The binder covers a largely uncharged stretch of β-strands on its target, together with the loops and helices at their edges. The target is a DUF4864 domain-containing protein from Lichenihabitantaceae, possibly one domain of it, and the binder is a 90-residue helical minibinder. All structures and binding outcomes here are computer predictions, not measurements.

Target sequence: MADGDAPDAAAQTAIQSVITQQLNALQSEDGTTAESFASPGIKEKFPDPGAFMSMVHQSYSALVHPKSTHFGDLSQTALGLVQKMTIVDSKGGVWTAAYTMTQVDGQWRISGCFMLKSEAVEA

Starting binder: MSKKKRRELGDKIIDLFFEMLDYVSSKDFDPDDPEHMRKLFRLIRKYVKLLERSGSSEDIKRPWNFSDTQEEIFEFIESMAKEFLKELKQ

Each trial changes the working design, the best binder so far, and is compared with it.

## Trial 1

Q: What does D11->N/W64->P do? Binder D11, in helix 1, grazes target K84 and T96, while loop residue W64 lies against target I42, M55, Y60, I110, G112 and C113.

A: The design ranks better, and both changes are kept. N11 still makes only light contact, and P64 meets target F46 in place of the tryptophan's partners. Proline may stiffen the loop enough to offset that loss, though neither change is tested alone.

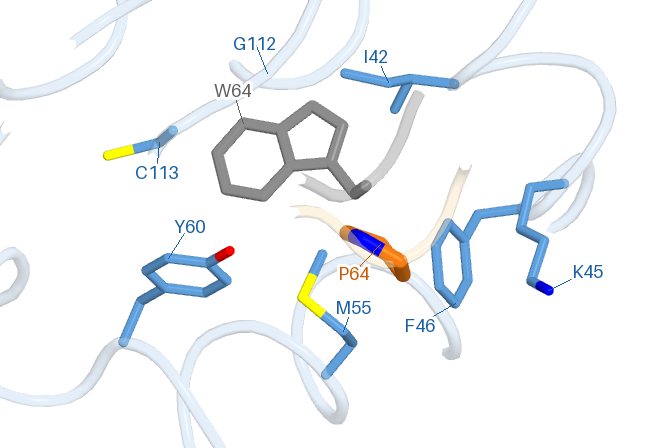
W64->P near target I42, F46, M55 and Y60, with the old side chain gray, the new one orange and target residues blue. Throughout, dashed lines are the polar contacts of just the one model drawn; the discussion ignores those that don't recur across predictions.

## Trial 2

Q: How does S56->Y/P64->S fare? In the binder's loop, S56 hydrogen-bonds to the backbone of target K117, and P64 touches target F46.

A: The modelled interaction gets much weaker. Y56 lies along target L116, K117 and S118 without the hydrogen bond, and S64 trades F46 for a backbone hydrogen bond to target Y60. Losing serine's bond or proline's rigidity could be responsible.

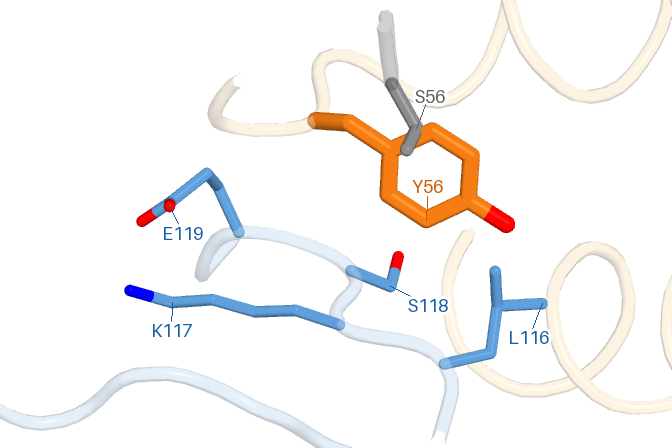
S56->Y beside target L116, K117, S118 and E119.

## Trial 3

Q: What follows from F17->L/R62->H? Binder F17 in helix 1 and R62 in the loop both touch target F114, and R62's backbone hydrogen-bonds to target Y60.

A: The ranking is essentially unchanged, so the working design stays. L17 and H62 preserve these contacts, suggesting that F114 accepts somewhat smaller neighbours.

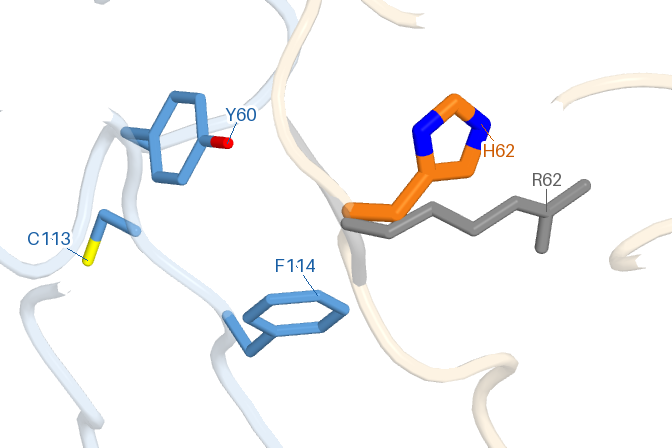
R62->H with target Y60, C113 and F114.

## Trial 4

Q: What about S56->E/E58->R in the binder's loop? S56 bonds to the backbone of target K117, and E58 skims target L116 and K117.

A: This pair is expected to reduce affinity and is dropped. E56 merely brushes target E119, R58 finds no lasting partner, and binder I60 leaves target L116. As in trial 2, the serine's hydrogen bond is gone, a plausible shared cause.

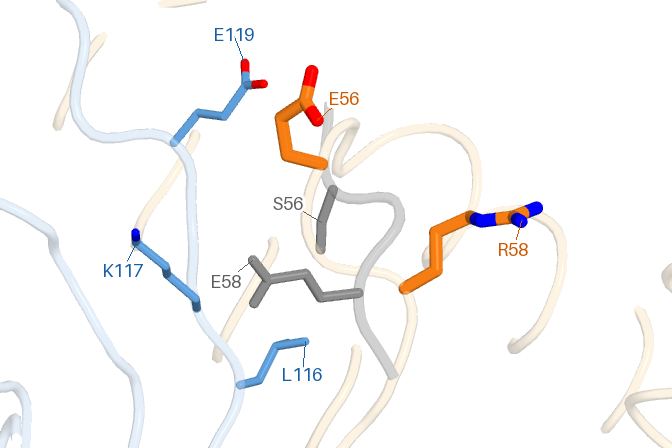
S56->E/E58->R near target L116, K117 and E119.

## Trial 5

Q: What happens with G10->H/G55->V? Binder G10, in helix 1, sits lightly against target T96, L116 and S118, and loop residue G55 grazes target E119 and V121.

A: The design ranks far worse, and the binder cannot be placed reliably. There are no contacts to interpret, but a side chain at 10 may crowd the strands, or valine may restrict a turn that needs glycine.

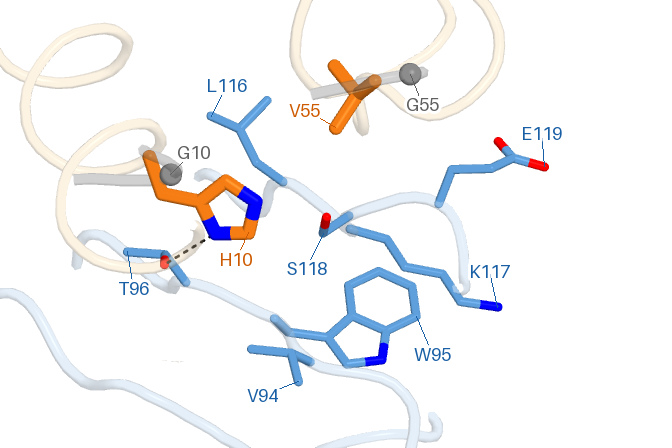
G10->H/G55->V with target T96, L116, S118 and E119.

## Trial 6

Q: Where does D15->E/P63->L lead? Binder D15, in helix 1, forms a salt bridge with target K84, and loop residue P63 rests on target G112 and F114.

A: The modelled interaction gets weaker. The longer E15 keeps the bridge but nears target D73, a like charge. L63 shifts to target M55 and Y60, with backbone hydrogen bonds to Y60 and C113. Repulsion or a rearranged loop may outweigh these gains.

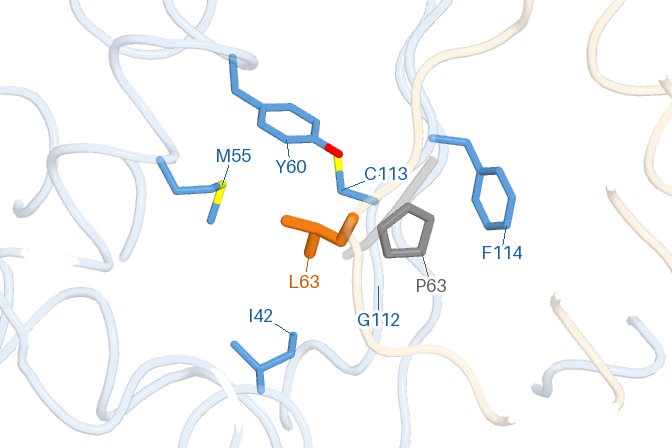
P63->L among target M55, Y60, G112, C113 and F114.

## Trial 7

Q: What is the effect of E75->K/K89->R? Both residues are in binder helix 3, and neither has a steady contact with the target.

A: It ranks better and becomes the working design. The new residues also stay clear of the target, so contacts do not explain the gain. Added positive charge might suit this mildly acidic target.

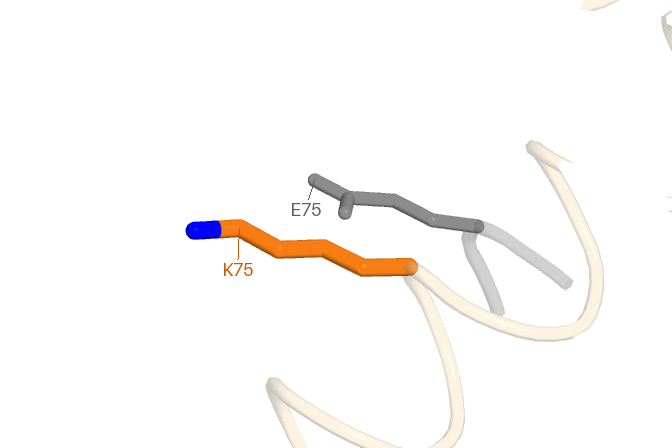
E75->K, with no target residue close enough to draw.

## Trial 8

Q: How does the binder respond to R6->K/F66->L? Its R6, in helix 1, touches target A120, and its loop residue F66 lies against target L79 and F114.

A: The pair is expected to enhance affinity greatly and is carried forward. K6 settles against target V94 and S118, L66 only grazes F114, and binder L21 gains target A78 and L79. Slimmer side chains may let helix 1 seat better, but the credit cannot be divided.

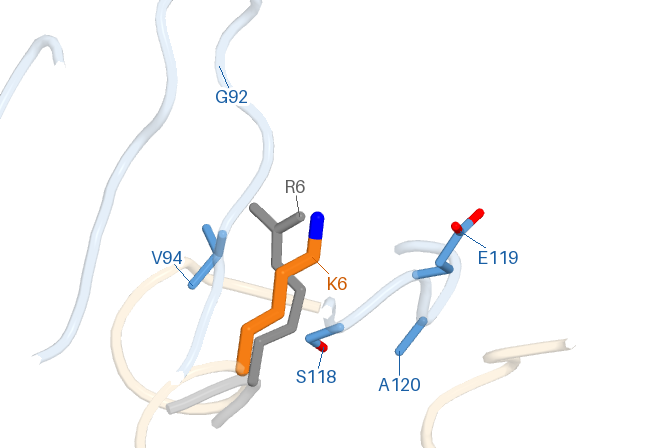
R6->K near target V94, S118 and A120.

## Trial 9

Q: What comes of M1->Y/R62->L? The binder's first residue touches target A120, and its loop residue R62 touches target F114.

A: The result ranks far worse. Both contacts survive, while binder L21 loses target A78. So small a difference does not account for the drop.

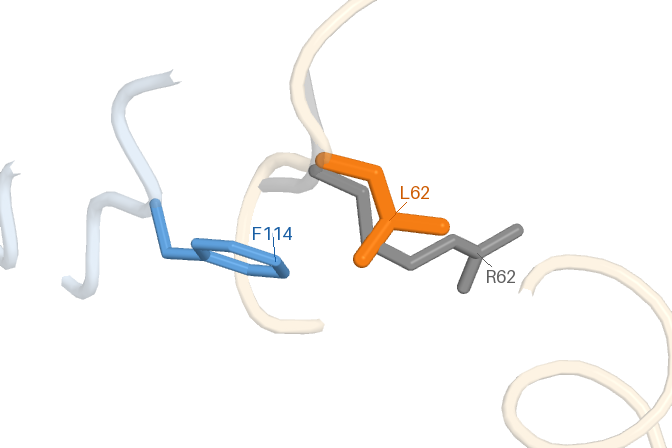
R62->L beside target F114.

## Trial 10

Q: What does K61->R/P63->H do to the binder's loop? K61 touches target S59 and M115 and pairs backbone to backbone with M115, while P63 rests on target G112 and F114.

A: The modelled interaction gets far weaker. R61 loses the pairing, H63 has no stable contact, and binder N65 loses its hydrogen bond to target S111. The loop appears to peel away from the strand, perhaps because proline no longer holds its shape.

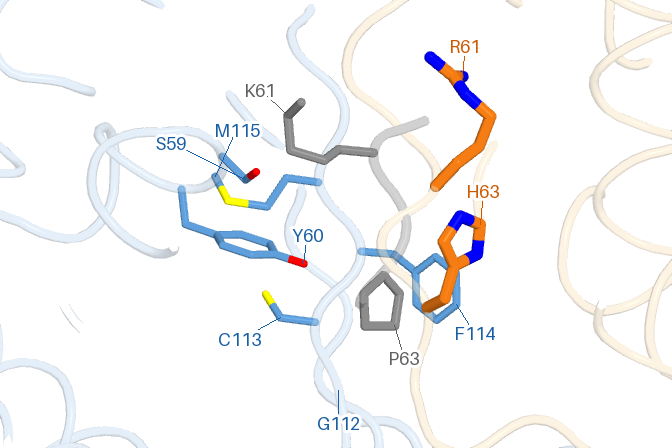
K61->R/P63->H with target S59, G112, F114 and M115.

## Trial 11

Q: How does S54->G/K61->D turn out? Binder S54, in helix 2, makes backbone hydrogen bonds with target E119 and A120, and K61 does so with target M115.

A: A large reduction in affinity is expected. G54 keeps only the E119 bond, and D61 skims the surface without pairing to M115. Arginine also lost that pairing, so lysine's particular shape may matter more than positive charge alone.

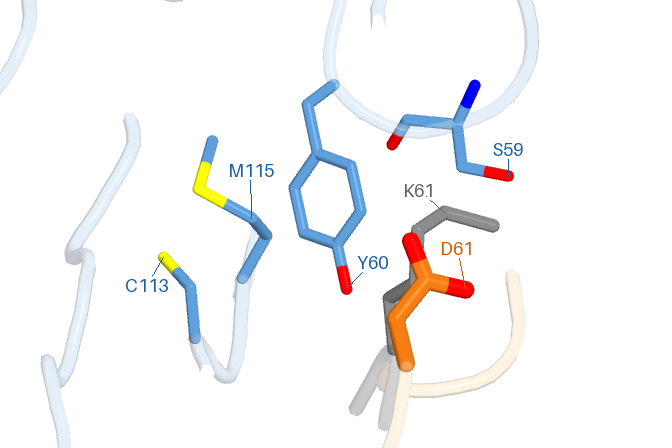
K61->D near target S59, Y60 and M115.

## Trial 12

Q: What about F18->L/E72->R? Binder F18, in helix 1, sits among target T77, L79, V82, A98 and F114, while E72 in helix 3 has no steady target partner.

A: This ranks far worse. L18 reaches only L79 and F114, and R72 stays off the target. Leucine is probably too small for the hydrophobic patch that the ring covers.

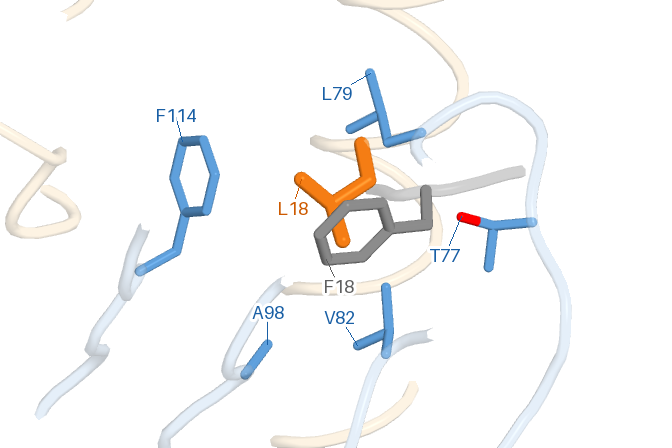
F18->L with target T77, L79, V82, A98 and F114.

## Trial 13

Q: What follows from G10->I/I14->Y in helix 1? Binder G10 grazes target T96 and L116, and I14 lies against target K84 and T96.

A: The modelled interaction gets much weaker. I10 presses on T96 and L116, and Y14 spreads across the strands, hydrogen-bonding to the target's backbone. However, binder K6 and R7 lose target V94, S118 and T86, so the added bulk may lever up the start of the helix.

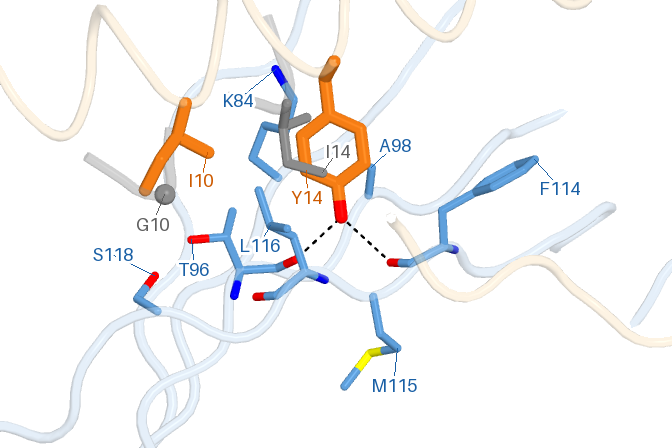
G10->I/I14->Y over target K84, T96, F114 and L116.

## Trial 14

Q: How does M1->N/R62->S compare? At the binder's tip M1 touches target A120, and in its loop R62 touches target F114.

A: It ranks worse. N1 lets go of the target, and S62 still meets F114, but binder K61 loses target S59. Since histidine at 62 was tolerated, both this setback and trial 9 could stem from replacing M1, though that is unresolved.

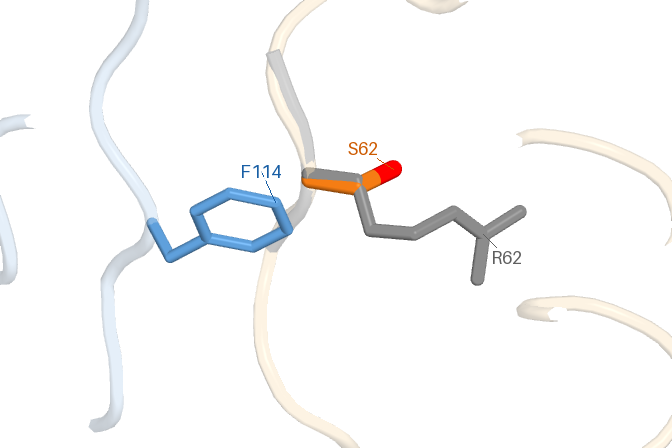
R62->S beside target F114.

## Trial 15

Q: What happens with G10->V/D15->E in helix 1? Binder G10 sits lightly against target T96 and L116, and D15 forms the salt bridge with target K84.

A: The design ranks far worse, with no dependable binding arrangement. E15 may contribute, but histidine, isoleucine and valine at 10 all accompany large drops, which suggests too little room there.

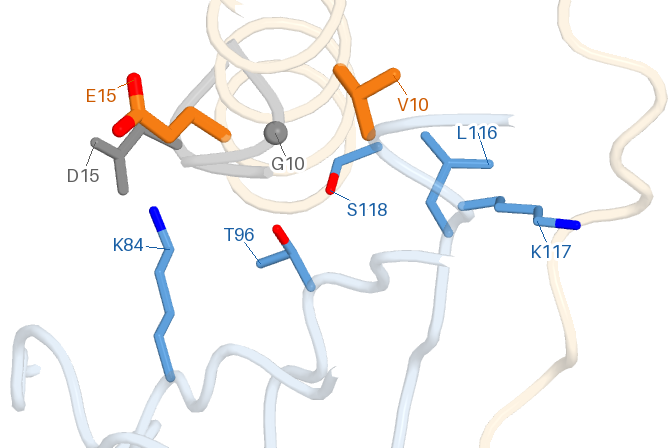
G10->V/D15->E near target K84, T96 and L116.

## Trial 16

Q: What does K3->R/L21->H do in helix 1? Binder K3 touches target V88 and V94, and L21 touches target A78 and L79.

A: The changes are expected to enhance affinity and are kept. R3 retains V88 and H21 retains L79, while binder I14, F18 and D22 gain target L116, T100 and A78, respectively. The helix may settle more snugly, through either change or both.

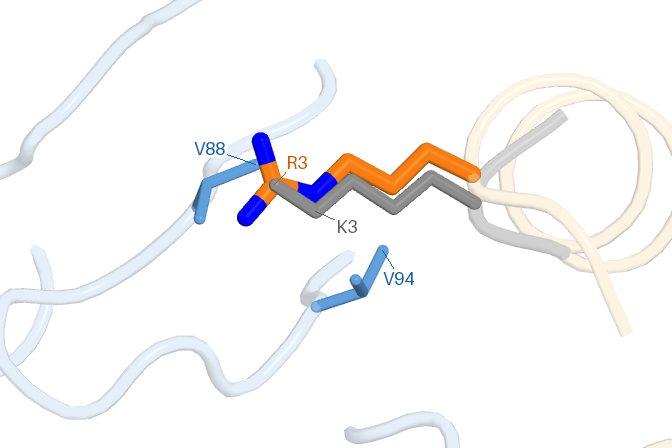
K3->R beside target V88 and V94.

## What the target wants

The design from trial 16 is the best overall and ranks far better than the start, with a confidently predicted interface. It carries K3->R/K6 in place of R6, along with D11->N/L21->H/W64->P/F66->L/E75->K/K89->R.

Final binder: MSRKKKRELGNKIIDLFFEMHDYVSSKDFDPDDPEHMRKLFRLIRKYVKLLERSGSSEDIKRPPNLSDTQEEIFKFIESMAKEFLKELRQ

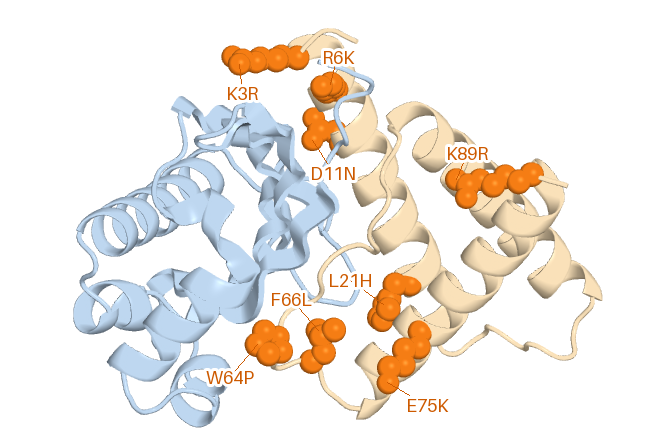
The final complex, with the target pale blue, the binder pale orange and side chains that differ from the start as orange spheres.

Because changes come in pairs, single-position preferences are inferences. Along binder helix 1, the predictions favor an aromatic ring at 18 over target L79, V82 and F114, moderately sized hydrophobic residues at 14 and 17, and glycine at 10 facing target T96 and L116. They also favor aspartate at 15 for target K84 and lysine at 6 against target V94 and S118.

In the binder's loop, they favor serine at 56 bonding to target K117, lysine at 61 pairing with target M115, prolines at 63 and 64, and leucine at 66. They disfavor bulk at 10 and 14, a smaller residue at 18, and changes that loosen the loop's backbone hydrogen bonds. Extra contacts at one position are no advantage in these models if they unseat the rest of the interface.